Side-chain preferences of an antibody Fv modelled against bacterial IF-1

The site on bacterial translation initiation factor IF-1 posed a problem of mixed chemistry. Aliphatic side chains on its strands lay beside loops carrying tyrosines and acidic residues, so a binder had to cover nonpolar surface while accommodating hydroxyl groups and negative charge. All structures and binding effects reported here were computed, and none was measured.

Target sequence: MAKEVIEVFGEVVETLPNATFRVKLIDKNYPDHTVLAHLSGKMRVNYIKVVPGDVVTLELTPYDLTKGRITFRHKSPEAARAVMEGREAEENAANAVEEESDSSYDSETDAED

Starting Fv: VH: EVQLVESGGGLIQPGGSLRLSCAASGLELGLHIVHWVRQAPGKGLEWVSVLLYFNYTKYADSVKGRFTISRNNSKNTLYLQMNSLRAEDTAIYYCARAEGEFLFSWGQGTLVTVSS VL: DIQMTQSPSSVSASVGDRVTITCRASQGISNYLAWYQQKPGKAPQLLIYAASKLQSGVPPRFSGSGSGTDFTLTITSLQPEDFASYYCQQGYGKGPLTFGGGTKVEIK

Here is the predicted structure of the unmutated complex.
Amino acid sequence: MAKEVIEVFGEVVETLPNATFRVKLIDKNYPDHTVLAHLSGKMRVNYIKVVPGDVVTLELTPYDLTKGRITFRHKSPEAARAVMEGREAEENAANAVEEESDSSYDSETDAED
Amino acid sequence: EVQLVESGGGLIQPGGSLRLSCAASGLELGLHIVHWVRQAPGKGLEWVSVLLYFNYTKYADSVKGRFTISRNNSKNTLYLQMNSLRAEDTAIYYCARAEGEFLFSWGQGTLVTVSS
Amino acid sequence: DIQMTQSPSSVSASVGDRVTITCRASQGISNYLAWYQQKPGKAPQLLIYAASKLQSGVPPRFSGSGSGTDFTLTITSLQPEDFASYYCQQGYGKGPLTFGGGTKVEIK
């Protein structure tokens, strides 16, 4: 990937000047973490408004948990919830495989997980 | 006060495996970037691996494919699984917590000796 | 990978001396450079980050300077506790961290 980016969800908490926002992450690993985010250029040129309470998709890097870029505003809480549930299922499956490969398939005493 | 304590080092034959642990206190490891850095006896420091946010990982070319970095959040412990060990892997292994690009807290190190 | 060339490899000095250690990066690294001190049998400890910022608790006799490719660590009045090995480290970009080869500061 040309730059290492991670997509996560967040709830906008506060609007700031210059299309900048405080966004609380919706992520099981960082449930109370707030980032400073700006709108993507595409959202700015298309005049997408973001207000407190909106659920958005953020891009962050795995190197910095303090800053992000808003790339999408979800149309409704239901639409956001459906996408979030899909992402959570994928993440849980990936974690289960990693734990299994880390500990289990060499171990003959621990054959079930 | 932040403390990092490495363990799990020892003497192992070439081709063997060891798992190093880095137990943390005074910080929640899941909220920090933590590196493994090693130092061969009488030599300088060499970066080994990093666990980034969202469980992203990076490895030095010399260990890629043989070493795996991981974390157990409930135990607040970082691990380095080392497989297919070679004589040149002999070193003191440190875990170190980063703030940005710099290593602000270091553990005391654990010695790994790979020898017949 | 960014190579860090550190010099000298060792220096013999007396208490009160001024000691200068240099580090050269194989490409520009802005100010993404740190200096560490390592006493025998101990882990490294951060002295200076971002080329010139002193870590908490570090005496003002230590200073760092430089940017781009050339960096200097200076100890203006060497004390008995300063006899140790010193390492620079770059943290530029997304590549691996790399360290200089170290400088051992010894009693003359």

Numbering is sequential along each chain rather than by an antibody scheme, and residues without a heavy-chain or light-chain label belong to the target. Each mutant was built on and compared with the baseline, the best design up to that point.

The first mutant combined heavy-chain Ala98Lys and light-chain Gly95Val, at CDR3 positions with no steady target contact. The pair was predicted to strengthen binding and became the baseline. The pose shifted and both new side chains grazed Tyr63, perhaps helping to enclose its ring, although their contributions could not be separated.

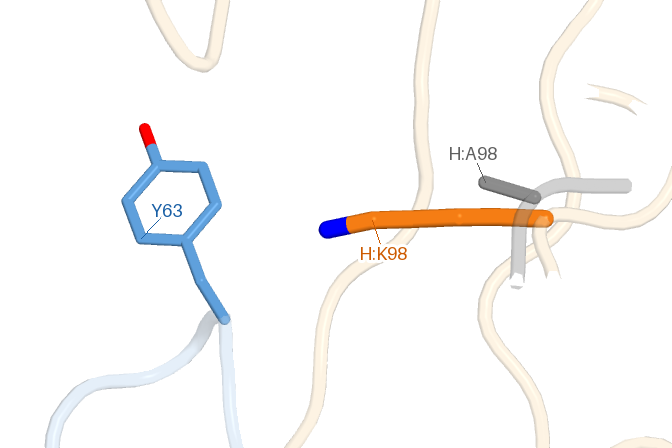
Heavy-chain Ala98Lys near Tyr63, with the old side chain gray, the new one orange and target residues blue. Throughout, dashed lines are the polar contacts of just the one model drawn; a bond that most other predictions lack is treated as absent in the text.

Heavy-chain Lys58Arg replaced a CDR-H2 lysine that formed a salt bridge with Glu4. Predicted binding was about the same, and the lysine was kept. The arginine hydrogen-bonded to Tyr63 instead, while heavy-chain Phe54 gained Leu60, so the new contacts may have offset the lost ion pair.

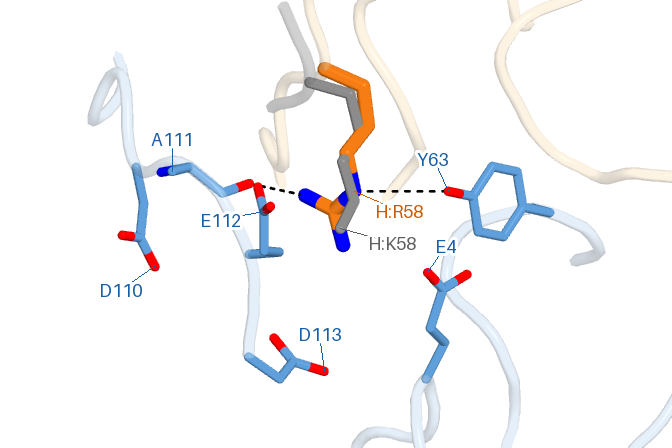
Heavy-chain Lys58Arg with Glu4 and Tyr63.

Heavy-chain Leu52Arg, Tyr53Asn, Phe54Trp and Tyr59Gly were introduced together in CDR-H2. The leucine had rested against Pro62 and Tyr63, and the tyrosine at 53 against Tyr30 and Pro62 through Leu65. The phenylalanine had covered Ile6, Val8, Tyr30 and Leu65, while position 59 had no steady contact. The set was predicted to be highly detrimental to binding and was discarded. No reliable pose emerged, leaving the cause uncertain, though charged and polar groups plausibly suited this nonpolar patch poorly.

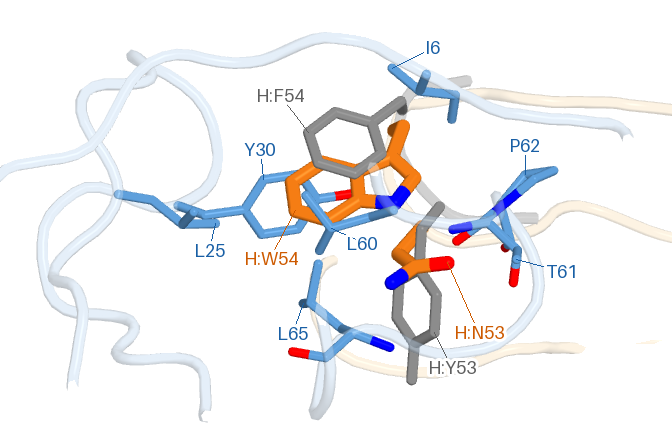
Heavy-chain Phe54Trp and Tyr53Asn overlaid on the baseline pose, with Ile6, Tyr30, Pro62 and Leu65.

Heavy-chain Leu51Gln, Leu52Phe, Phe54Pro and Asn55Ile altered the same loop. Beyond the packing at 52 and 54, position 55 had only brushed Asn29, and 51 had no steady contact. Placed in the baseline, these substitutions shifted predicted binding very unfavorably and were dropped. The complex could not be modelled with confidence. Proline may have distorted the loop, but no single substitution could be blamed.

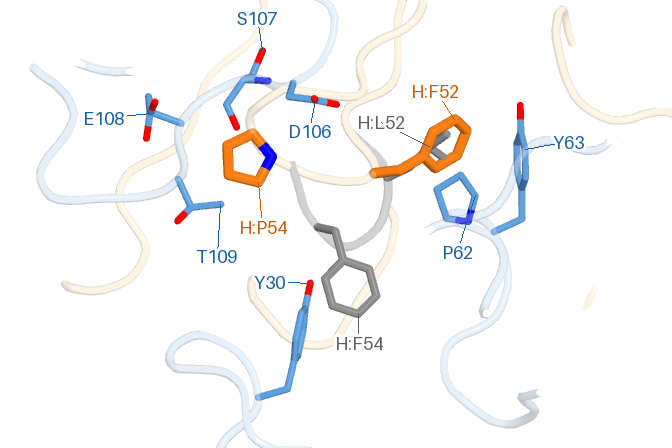
Heavy-chain Phe54Pro and Leu52Phe overlaid on the baseline pose, with Tyr30, Pro62 and Tyr63.

Heavy-chain Tyr56Arg replaced a CDR-H2 ring lying against Ile6 and Pro62. With this substitution, predicted engagement was enhanced, and the mutant became the baseline. Arginine kept both contacts and added a salt bridge to Glu4. Its hydrocarbon stem probably stood in for the ring while its charged tip reached the acid.

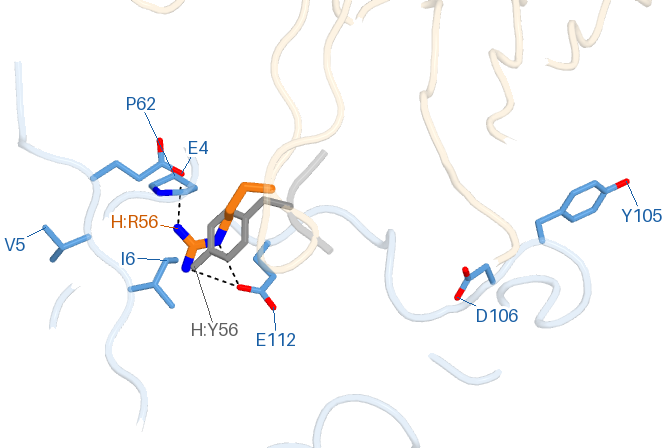
Heavy-chain Tyr56Arg with Glu4, Ile6 and Pro62.

Heavy-chain Leu52Gly removed the side chain that met Pro62 and Tyr63. It greatly weakened predicted binding and was not retained. Glycine scarcely reached either residue, and the pose shifted. Despite new Tyr63 contacts elsewhere, heavy-chain Ile33 left that ring, heavy-chain Lys58 lost its salt bridge, and heavy-chain Glu101 approached the like-charged Asp64. The leucine thus appeared to seat the surrounding interface as well as fill space.

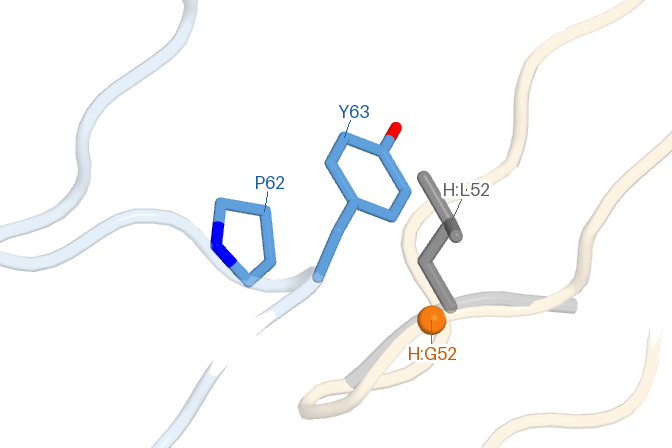
Heavy-chain Leu52Gly with Pro62 and Tyr63.

Heavy-chain Phe54Leu put an aliphatic group in place of the ring among Ile6, Val8, Tyr30 and Leu65. The prediction was a large regression from the baseline, which stood. Leucine kept those partners and added Leu60, so its own contacts did not explain the result. However, heavy-chain Tyr53 lost Tyr30 and light-chain Val95 lost Tyr63, suggesting that the flat ring had helped position the binder.

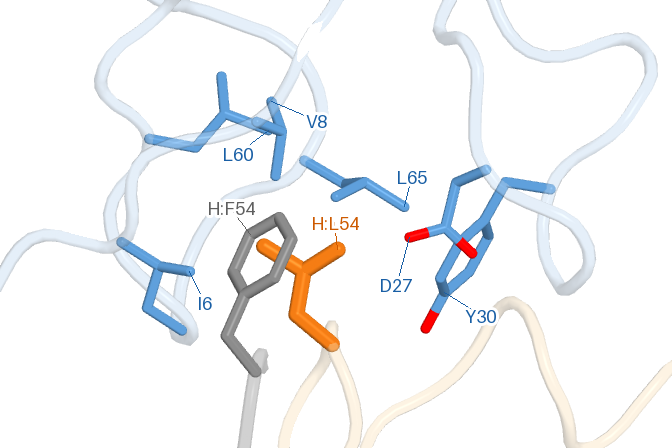
Heavy-chain Phe54Leu with Ile6, Val8, Tyr30, Leu60 and Leu65.

Heavy-chain Leu31Asn, Tyr53Gly and Arg56Lys were combined with light-chain Lys94Tyr. The original residues had contacted, respectively, Tyr30, the broad patch from Tyr30 to the Pro62 loop, the Glu4–Ile6–Pro62 group, and Tyr63. The combination was judged likely to be very detrimental to binding and was set aside. The asparagine moved to His33, the glycine kept only a backbone hydrogen bond to Pro62, and the lysine touched only Pro62. The new tyrosine reached Lys3 as well as Tyr63, but this apparently could not offset the lost packing and the loss of ion pairing with Glu4.

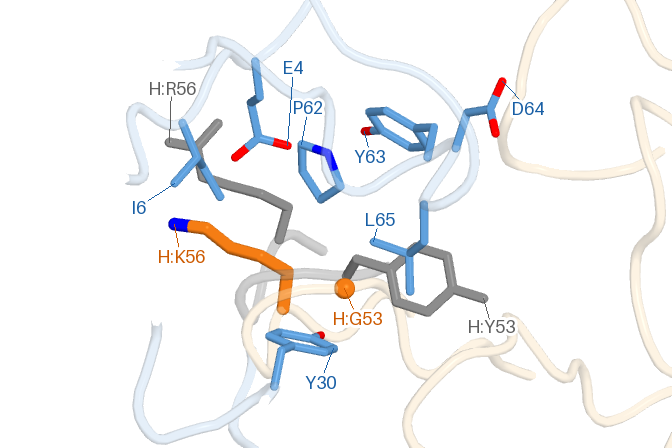
Heavy-chain Tyr53Gly and Arg56Lys with Glu4, Ile6, Tyr30, Pro62 and Tyr63.

Heavy-chain Phe54Gln placed an amide where the ring had covered Ile6, Val8, Tyr30 and Leu65. In the baseline, it moved predicted binding sharply downward and was rejected. Glutamine hydrogen-bonded to the Glu7 backbone but packed only against Ile6, and heavy-chain Arg56 lost its salt bridge. A polar contact seemed a poor exchange for nonpolar burial.

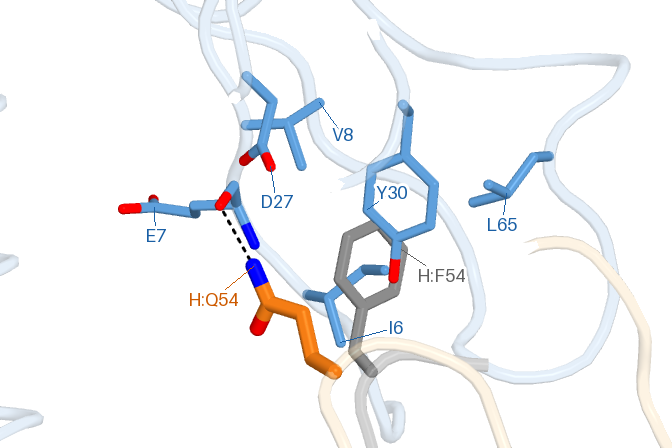
Heavy-chain Phe54Gln with Ile6, Glu7, Val8, Tyr30 and Leu65.

Heavy-chain Gly30Leu, Phe54His, Asn55Asp and Arg56Ile came as one set. The CDR-H1 glycine had grazed Tyr30, the phenylalanine had covered its nonpolar patch, the asparagine had lain against Glu108, and the arginine had paired with Glu4. Engagement was predicted to be impaired, and the baseline was kept. Leucine packed against Tyr30, but histidine missed Val8 and Leu65, aspartate left Glu108, and isoleucine could not form the salt bridge. These losses probably outweighed the gain.

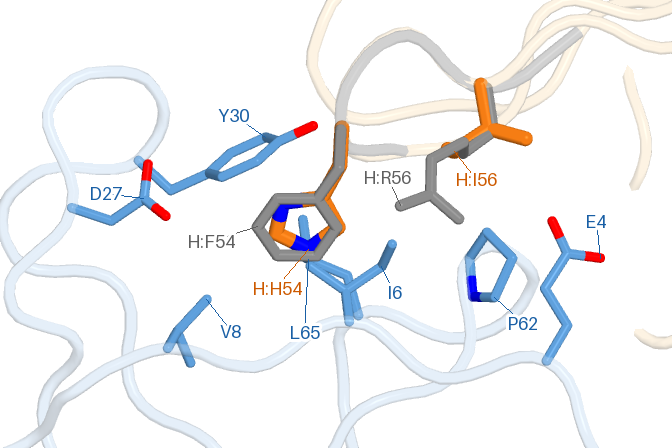
Heavy-chain Phe54His and Arg56Ile with Glu4, Ile6, Val8, Tyr30 and Leu65.

Heavy-chain Leu52Pro and Phe54Trp replaced the residues covering Pro62 and Tyr63 and the patch around Ile6. The pair weakened modelled binding severely and was not adopted. Proline kept the leucine's partners and tryptophan extended to Asp27 and Asn29, so the contacts offered no explanation. Backbone strain or excess bulk remained possible.

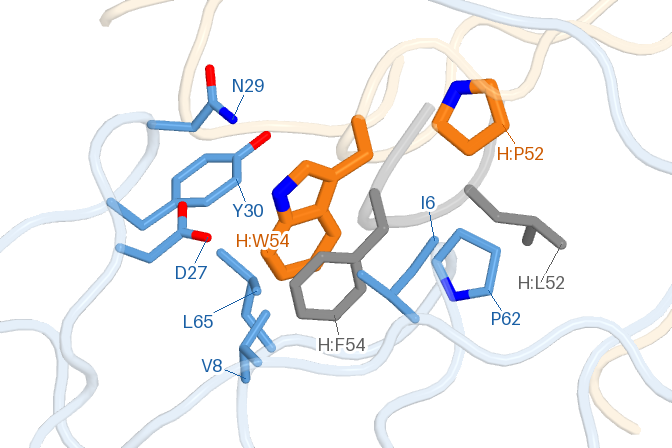
Heavy-chain Phe54Trp and Leu52Pro with Ile6, Asp27, Asn29, Tyr30 and Pro62.

Heavy-chain Leu52Ile and Phe54His changed those same packing residues. This mutant was predicted to fall far below the baseline, which remained in place. It gave no dependable pose. Histidine had appeared in an earlier mutant with a smaller penalty, so the branching of isoleucine near the backbone may have contributed, although the backgrounds differed.

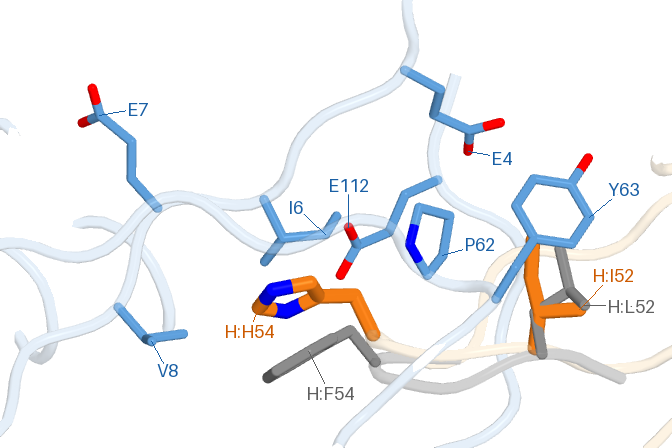
Heavy-chain Phe54His and Leu52Ile overlaid on the baseline pose, with Ile6, Val8, Pro62 and Tyr63.

Heavy-chain Gly30Leu, Leu31Phe and Tyr53Phe were joined by light-chain Gly93Glu. Heavy-chain positions 30 and 31 had touched Tyr30, the former only faintly, and 53 had spanned Tyr30 and the Pro62 loop. The light-chain glycine had no steady contact. The set was predicted to be beneficial for binding and became the baseline. The leucine packed against Tyr30 and made a backbone hydrogen bond to it, while the ring at 31 bridged Tyr30 and Leu65. The ring at 53 gave up Tyr30 but held the loop, and the glutamate stayed clear of the target. Fuller nonpolar coverage was a plausible cause, though no substitution was tested alone.

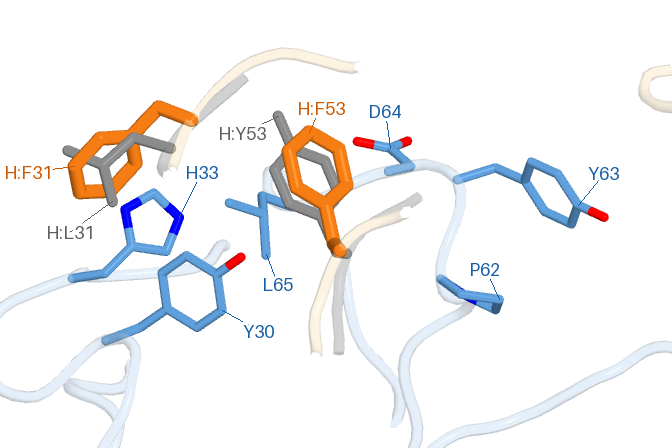
Heavy-chain Tyr53Phe and Leu31Phe with Tyr30, Pro62, Tyr63 and Leu65.

Heavy-chain Leu30Phe and Lys98Tyr replaced the leucine against Tyr30 and the lysine grazing Tyr63. Together they shifted predicted binding very unfavorably and were not carried forward. Phenylalanine packed against Asn29 and Tyr30 but lost the backbone hydrogen bond, and tyrosine found no steady partner. Either ring may have been too bulky for its position.

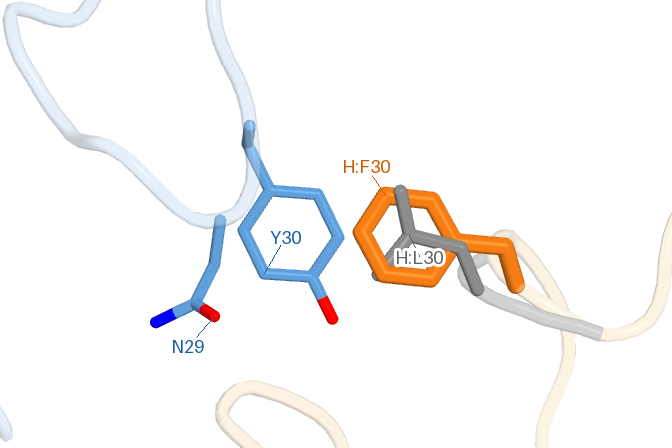
Heavy-chain Leu30Phe with Asn29 and Tyr30.

Heavy-chain Phe53Gly and light-chain Lys94Tyr replaced the ring lying along Pro62 through Leu65 and a lysine against Tyr63. With both, engagement was expected to be greatly impaired, and the baseline was unchanged. The tyrosine still met Tyr63, but glycine kept only the backbone hydrogen bond to Pro62, and heavy-chain Phe31 and Ile33 lost Leu65 and Tyr63, respectively. Removal of the ring was the likelier cause, although glycine here was never tested apart from the light-chain tyrosine.

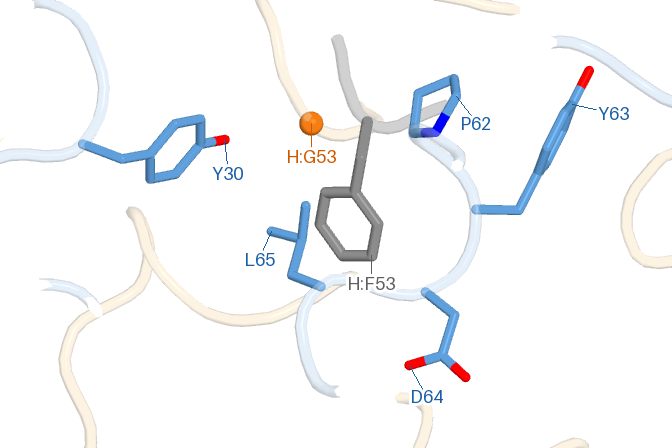
Heavy-chain Phe53Gly with Pro62, Tyr63, Asp64 and Leu65.

The best design carried heavy-chain Gly30Leu, Leu31Phe, Tyr53Phe, Tyr56Arg and Ala98Lys with light-chain Gly93Glu and Gly95Val. Its interface was modelled with confidence, and it was predicted to bind far better than the starting Fv.

Final Fv: VH: EVQLVESGGGLIQPGGSLRLSCAASGLELLFHIVHWVRQAPGKGLEWVSVLLFFNRTKYADSVKGRFTISRNNSKNTLYLQMNSLRAEDTAIYYCARKEGEFLFSWGQGTLVTVSS VL: DIQMTQSPSSVSASVGDRVTITCRASQGISNYLAWYQQKPGKAPQLLIYAASKLQSGVPPRFSGSGSGTDFTLTITSLQPEDFASYYCQQGYEKVPLTFGGGTKVEIK

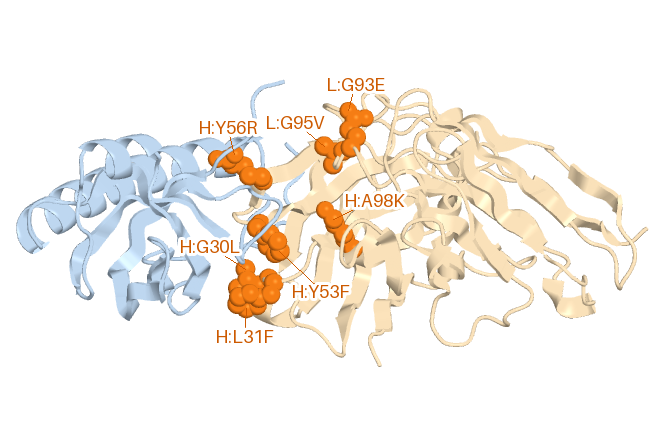
The final complex, with the target pale blue, the binder pale orange and side chains differing from the start shown as orange spheres.

Overall, the predictions favored a nonpolar CDR-H2 core: heavy-chain leucine at 52 against Pro62 and Tyr63, an aromatic ring at 53 along the Pro62 loop, and phenylalanine at 54 over Ile6, Val8, Tyr30 and Leu65. At its edge they favored arginine at heavy-chain 56 to pair with Glu4, while 58 accepted lysine or arginine. Heavy-chain Leu30 and Phe31 around Tyr30, and light-chain Val95 and heavy-chain Lys98 near Tyr63, were supported only as parts of combinations. The predictions argued against glycine or polar side chains in the core, and against assuming that a similar or larger hydrophobic group would serve, since every mutant that altered heavy-chain 52 or 54 fared worse.